The target is bS6, a protein of the small ribosomal subunit, from Hyphomicrobiales. Its site is a face of β-strands bordered by loops and a little helix, mixing hydrophobic and charged side chains.

Target sequence: MPLYEHVYLARQDITNQQVESITKSIEDTVKDEGGSIDRIEYWGLRQLAYKIKKNRKAHYTMMNINASSETLKKVERQISLNENILRHISIKVDKFEDGPSLMMNSRSTESSE

Starting binder, a nanobody: QVQLAETGGGLVQPGGARTLSCAASESIFRFLIMGWYRQAPGKPRELVAEIDVFDGTNYGDSLKGRFTISRDNAANTVNLQMNNLAPEDTALYYCNARRFRRGSDGAYWGQGTQVTVSS

In silico complex, binder last:
């Protein structure tokens, strides 16, 4: 079953708890369709070079998704309908990396709300 | 195999400006993060600036807003505008690119371009 590195950006004006709720909703969709999530990383509230829909910053979240391409398309449609999600990308990979990403070391803002 | 080529280095007077460019052998949109690091003799390599596929940016602490990273989609380059250069900015400047979080297939370095700030 395909492996994807998925990253999504959420509006700066939502809370970390709201970000966690979005992530949980995506995770539930993947699991309901027979996939799995290998790792979730919150990369923090990060500065953007250009505004996206009037946001100068965005919450970055990475998810390692093991799912069919059909399941990923369903996730991407769910994302496109969520007004709190600014951007996303999914990259098909041959394997997931072990351990935390380098982005975890360079988080510009951490919120524990 | 991805190749990164830096240009724009050279000798510059204090207070001067310089633009570094990093060209990739394939589309820059295949990389999650591209950026610039620098290394002065006898010092560790340090982050200067990085830009991700969403145009999110991160800058090294010592730069005080003098440097700006950007993507040039038409030229397929990632550029570093350096202003108000000082002798302390003298270093070998490296381009870096990552396709994935990490791993040998996901991290690439250029050969570096020397920037020397001297009167």
């Amino acid at each position: 079953m395909p492996l994807y590195e998925h990253v999504y950006l959420a509006r700066q004006d939502i809370t970390n708890q709201q970000v966690e709720s979005i992530t949980k909703s995506i995770e539930d969709t993947v699991k309901d369709e027979g996939g799995s999530i290998d790792r979730i990383e919150y990369w923090g509230l990060r500065q953007l070079a250009y505004k996206i829909k009037k946001n100068r910053k965005a919450h970055y979240t990475m998810m390692n998704i093991n799912a069919s391409s059909e399941t990923l398309k369903k996730v991407e449609r769910q994302i496109s309908l969520n007004e709190n999600i600014l951007r996303h990308i999914s990259i098909k990979v041959d394997k997931f990396e072990d351990g935390p990403s380098l982005m975890m070391n360079s988080r510009s803002t951490e919120s524990s709300e | 195999q991805v190749q990164l080529a830096e240009t724009g280095g050279g000798l510059v007077q204090p207070g001067g400006a310089r633009t570094l460019s990093c060209a990739a052998s394939e589309s820059i949109f295949r990389f999650l993060i591209m950026g610039w690091y620098r290394q002065a003799p006898g010092k560790p390599r340090e982050l200067v600036a990085e830009i991700d596929v969403f145009d999110g940016t991160n800058y090294g602490d010592s730069l005080k807003g003098r440097f700006t990273i950007s993507r040039d989609n038409a030229a397929n380059t990632v550029n570093l505008q350096m202003n108000n250069l000082a002798p302390e900015d003298t270093a070998l400047y490296y381009c870096n690119a990552r396709r994935f979080r990490r791993g040998s297939d996901g991290a690439y370095w250029g050969q570096g371009t020397q920037v020397t700030v001297s009167s």

Nothing here is measured: all structures and binding outcomes are computed. Numbering runs sequentially along each chain, not by an antibody scheme. Mutations are always in the binder, and each mutant is built on and compared with the best design so far, the incumbent.

Problem: Would Phe54Arg/Gly56Ala be worth keeping?

Solution: No, predicted binding declines. In the incumbent's CDR2 loop, Phe54 rests against target Val7, Leu9, Tyr60, Arg87, His88 and Ile89, while Gly56 grazes the surface. The mutant cannot be placed reliably, perhaps because arginine brings charge to a largely hydrophobic patch.

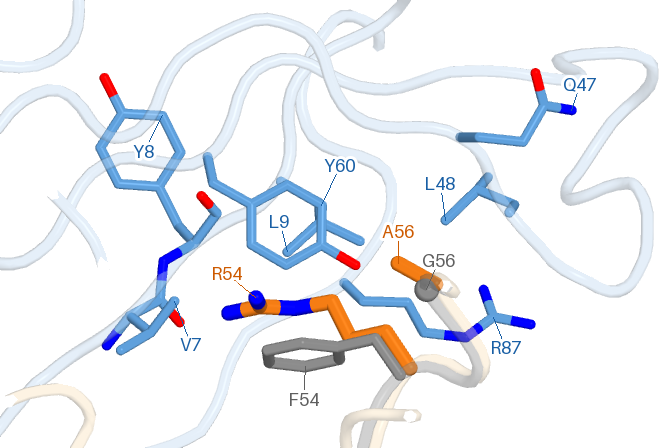
Phe54Arg/Gly56Ala overlaid on the incumbent's pose, with old side chains gray, new ones orange, and target residues, including Leu9 and Tyr60, blue. Here and below, any dashes link polar atoms that lie close in one sampled model; some don't hold up in repeat predictions, and the text doesn't count them.

Problem: Should we expect Arg102Gln to change binding or leave it intact?

Solution: Expect a large change for the better. This CDR3 position gives up a hydrogen bond to the backbone of target Asp98 and now only brushes target Leu102. The benefit may come through its neighbours: binder Arg99 gains a salt bridge to target Glu5, and binder Arg101 a hydrogen bond to target Ser101. This mutant becomes the incumbent.

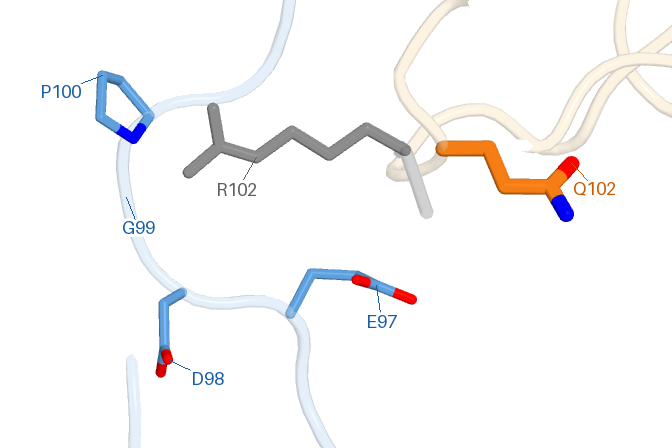
Arg102Gln beside target Glu97, Asp98, Gly99 and Pro100.

Problem: Good or bad for binding: Ile51Thr/Phe54Ala/Asp55Glu?

Solution: Very bad, by prediction, with no dependable bound structure. In the incumbent, Ile51 hardly reaches target Ala49, while Asp55 bonds backbone to backbone with that residue and leans on target Tyr50. Removing the Phe54 ring is a plausible cause, but the three effects cannot be separated.

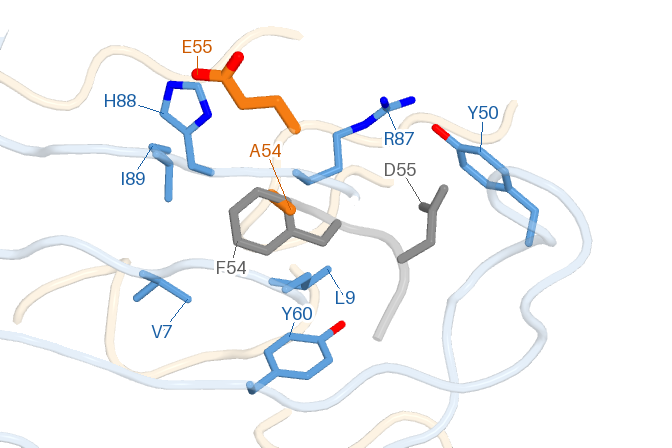
Phe54Ala and Asp55Glu with target Leu9, Tyr50 and Tyr60.

Problem: If Phe54Asp/Arg99Tyr/Gly103Ile were adopted, would it deserve to stay?

Solution: No, modelled binding falls sharply, and the binder's placement is uncertain. Aspartate puts charge where Phe54 covers hydrophobic surface, and tyrosine cannot reproduce Arg99's salt bridges to target Glu5 and Glu97. Either could matter more than replacing Gly103, which only skims target Leu102.

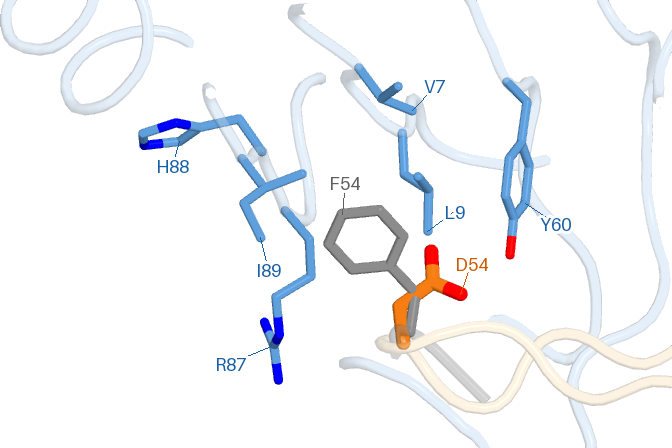
Phe54Asp overlaid on the incumbent's pose, near target Val7, Leu9 and Ile89.

Problem: Is Ile33Leu/Asp55Lys/Gly56Ile likely to preserve binding or alter it?

Solution: Alter it, much for the worse in the prediction. Ile33 in CDR1 scarcely meets target Met103, whereas Asp55 and Gly56 use their backbones to bond with target Ala49 and Tyr60, respectively. Branched isoleucine might strain CDR2, but no trustworthy structure shows this.

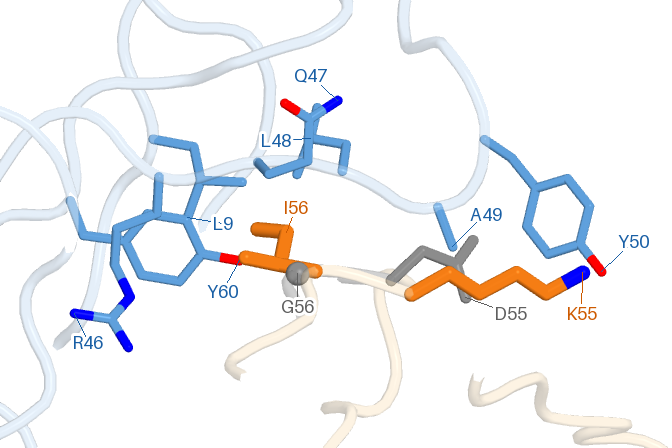
Asp55Lys and Gly56Ile overlaid on the incumbent's pose, near target Ala49, Tyr50 and Tyr60.

Problem: Does Leu32Ile/Phe100Met/Gln102Tyr help or harm binding?

Solution: It is predicted to do great harm, leaving no clear binding arrangement. In the incumbent, Leu32 touches target Ile91, Gln102 makes little contact, and Phe100 nestles among target Val7, Trp43, Tyr60 and Met103. Flexible methionine may be a poor substitute for a flat ring, though it is not tested alone.

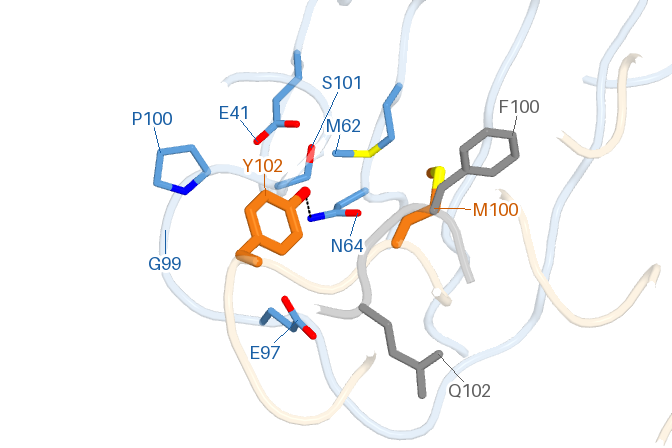
Phe100Met and Gln102Tyr with target Glu41, Met62 and Glu97.

Problem: Would Asp55Gly/Gly56Trp/Ser104Trp be worth adopting?

Solution: Yes, predicted binding improves. Gly55 keeps the backbone bond to target Ala49, which needs no side chain. Trp56 trades glycine's bond to target Tyr60 for packing against target Arg46 and Met103, and Trp104 lies against target Leu102, which serine only grazes.

The added surface seems to outweigh the loss of binder Phe54's contacts with target Val7 and His88, and of binder Thr57's backbone bond to target Gln47. All three mutations carry forward and share the credit.

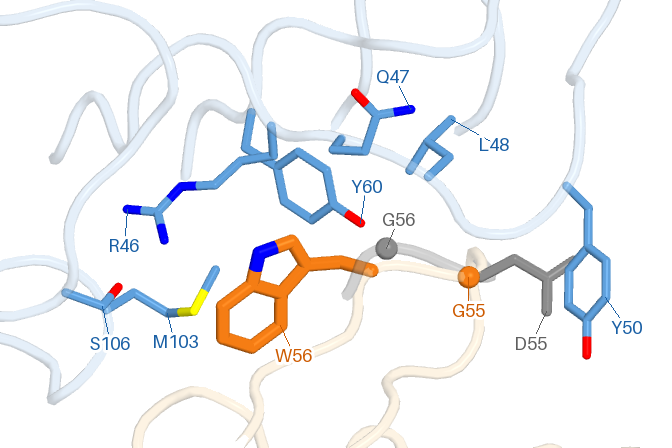
Asp55Gly and Gly56Trp with target Arg46, Tyr50 and Met103.

Problem: Should Arg101Pro leave binding as it is, or shift it?

Solution: Expect a steep decline. Arg101 forms a salt bridge with target Glu41, hydrogen-bonds to target Ser101 and the backbones of Glu97 and Gly99, and lies along target Glu5, Met62 and Glu97. Proline cannot supply that polar network and also constrains the loop, which probably explains why no convincing complex emerges.

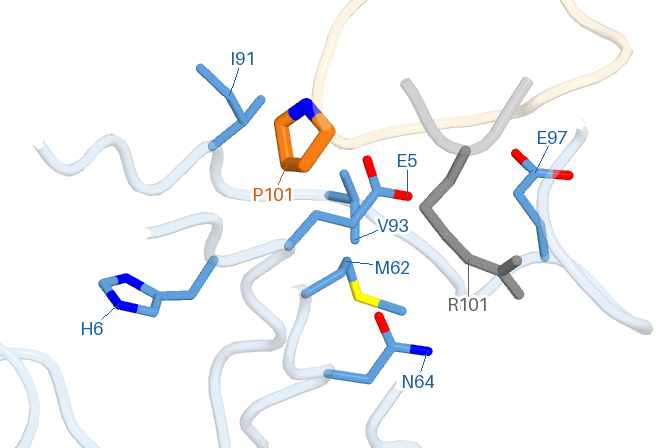
Arg101Pro overlaid on the incumbent's pose, near target Glu5, Met62 and Glu97.

Problem: Good or bad for binding: Phe54Arg alone?

Solution: Very bad, the model predicts. The incumbent's ring contacts target Leu9, Tyr60, Arg87 and Ile89, while the mutant has no reliable placement. This single mutation isolates position 54, where burying a positive charge beside target Arg87 is probably costly.

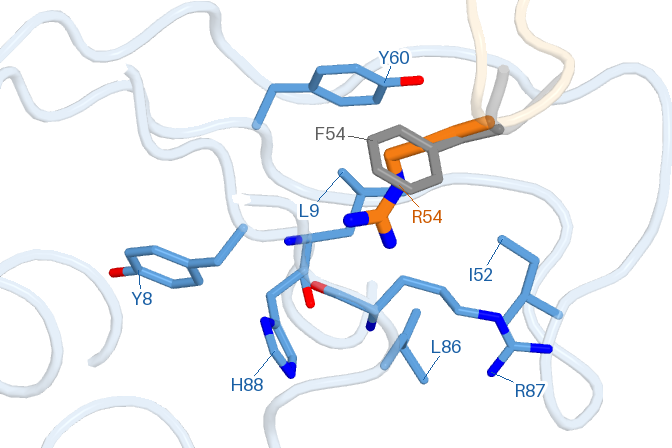
Phe54Arg overlaid on the incumbent's pose, near target Leu9, Tyr60 and Arg87.

Problem: Is Leu32Arg/Arg99Tyr a pair to keep?

Solution: No, computed binding is far poorer, and the new contacts are uncertain. Leu32 now has no consistent partner, so suspicion falls on losing Arg99's bridges to target Glu5 and Glu97. The new charge in CDR1 could also contribute.

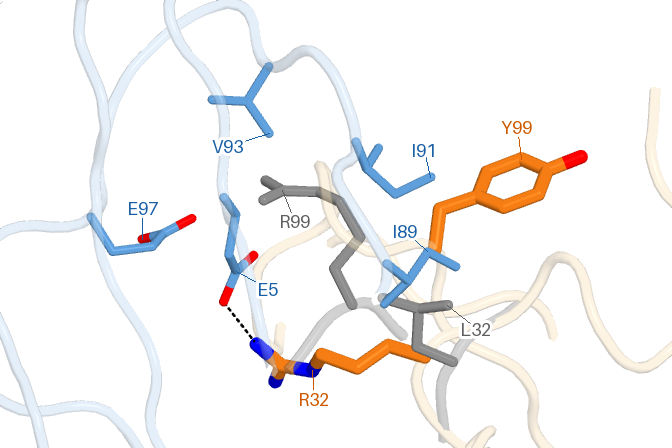
Leu32Arg/Arg99Tyr with target Glu5, Ile91 and Glu97.

Problem: Will Trp56Gly/Arg99Pro change binding or leave it intact?

Solution: It changes predicted binding greatly for the worse. Gly56 recovers its bond to target Tyr60, as binder Thr57 does to target Gln47, but the tryptophan's packing against target Arg46 and Met103 disappears. Pro99 loses both salt bridges, and binder Phe100 parts from target Tyr60. The restored bonds apparently cannot compensate.

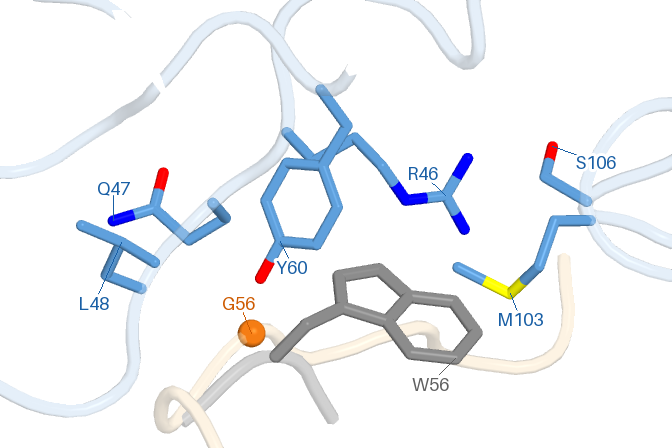
Trp56Gly with target Arg46, Gln47, Tyr60 and Met103.

Problem: Is Phe54Tyr/Trp56Phe/Arg99Ser good or bad for binding?

Solution: Bad, by a wide predicted margin. Both CDR2 positions stay aromatic, but position 54 adds a hydroxyl at the hydrophobic patch, and position 56 offers target Arg46 and Met103 a smaller ring. Serine also removes Arg99's charge. Without a credible structure, the blame cannot be divided.

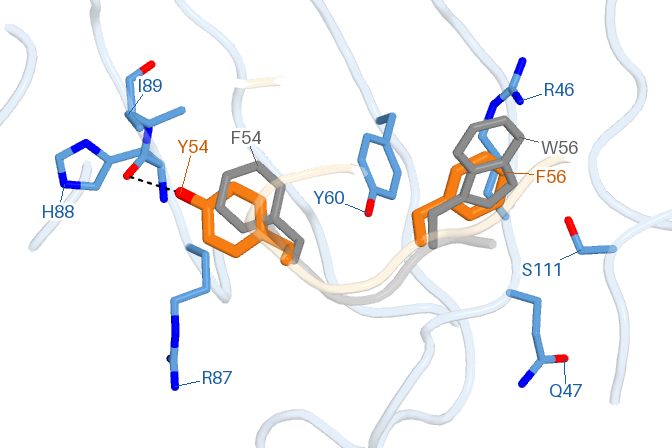
Phe54Tyr and Trp56Phe with target Arg46, Tyr60 and Arg87.

Problem: If Phe54Glu were adopted, would it be worth retaining?

Solution: No, expected binding drops heavily. Glutamate could in principle pair with target Arg87, yet no well-defined complex results. Since either charge fares badly here, the ring's nonpolar contact with target Leu9, Tyr60 and Ile89 is probably what counts.

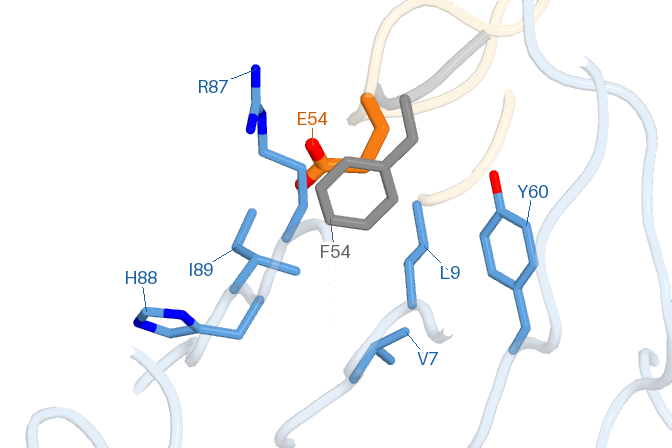
Phe54Glu with target Leu9, Tyr60, Arg87 and Ile89.

Problem: Should we expect Phe31Ile/Asp105Asn to affect binding or leave it alone?

Solution: Expect a change for the better. Neither position 31 in CDR1 nor position 105 in CDR3 holds a lasting target contact, before or after, so their contacts do not explain the gain. Both mutations join the incumbent.

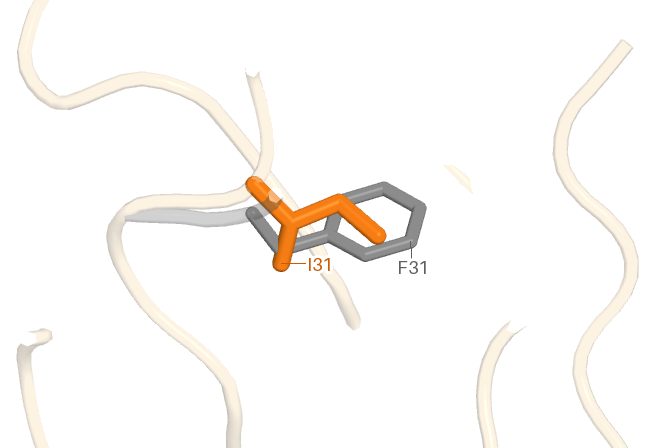
Phe31Ile, with no target residue near enough to draw.

Problem: Helpful or harmful to binding: Phe54Trp/Arg101Glu?

Solution: Very harmful, as modelled. Trp54 retains most of the patch but loses target Tyr60. Glu101 keeps none of arginine's contacts, plausibly because target Glu5, Glu41 and Glu97 repel it. The binder shifts, and its Arg99 loses both salt bridges.

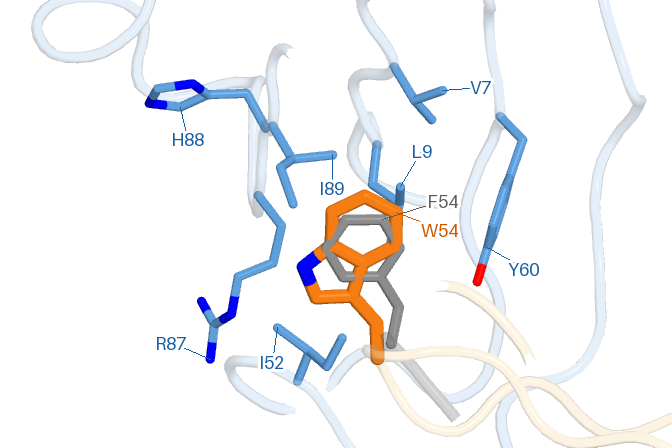
Phe54Trp with target Leu9, Tyr60, His88 and Ile89.

Problem: Would Phe100Gly be worth keeping?

Solution: No, predicted binding weakens greatly. Glycine gives up the ring's packing against target Val7, Trp43 and Tyr60, and merely brushes target Glu5 and Ile91. Despite some new contacts elsewhere, binder Arg99 loses its salt bridges and its contact with target Val93, suggesting that Phe100 also holds CDR3 in position.

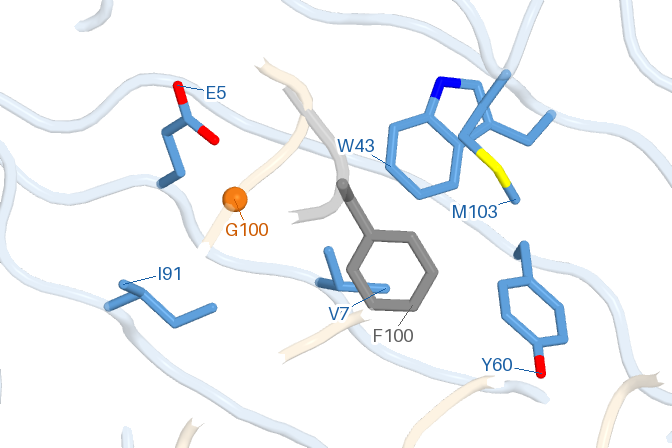
Phe100Gly with target Val7, Trp43 and Tyr60.

The best design overall carries Phe31Ile/Asp55Gly/Gly56Trp/Arg102Gln/Ser104Trp/Asp105Asn. It is predicted to bind far better than the start, with a confidently modelled interface.

Final sequence: QVQLAETGGGLVQPGGARTLSCAASESIFRILIMGWYRQAPGKPRELVAEIDVFGWTNYGDSLKGRFTISRDNAANTVNLQMNNLAPEDTALYYCNARRFRQGWNGAYWGQGTQVTVSS

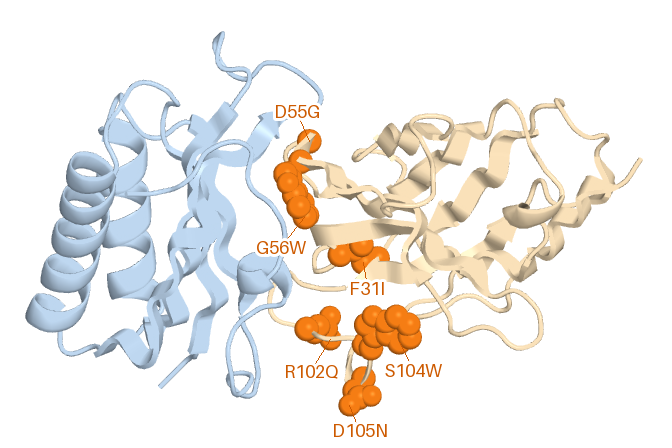
The final complex, target pale blue and binder pale orange, with side chains that differ from the start as orange spheres.

Against this target, the predictions favor phenylalanines at binder positions 54 and 100, covering the hydrophobic strand surface around target Tyr60, and arginines at 99 and 101, pairing with target Glu5, Glu97 and Glu41. In CDR2, Asp52 hydrogen-bonds to target Tyr60, and glycine suffices at 55 for the backbone bond to target Ala49. Glutamine is preferred to arginine at binder position 102, and tryptophans at 56 and 104 are favored as a set with Gly55. The predictions argue against a charge at binder position 54, losing the ring at 100, and replacing either key arginine, although Arg99 is only ever changed alongside other residues.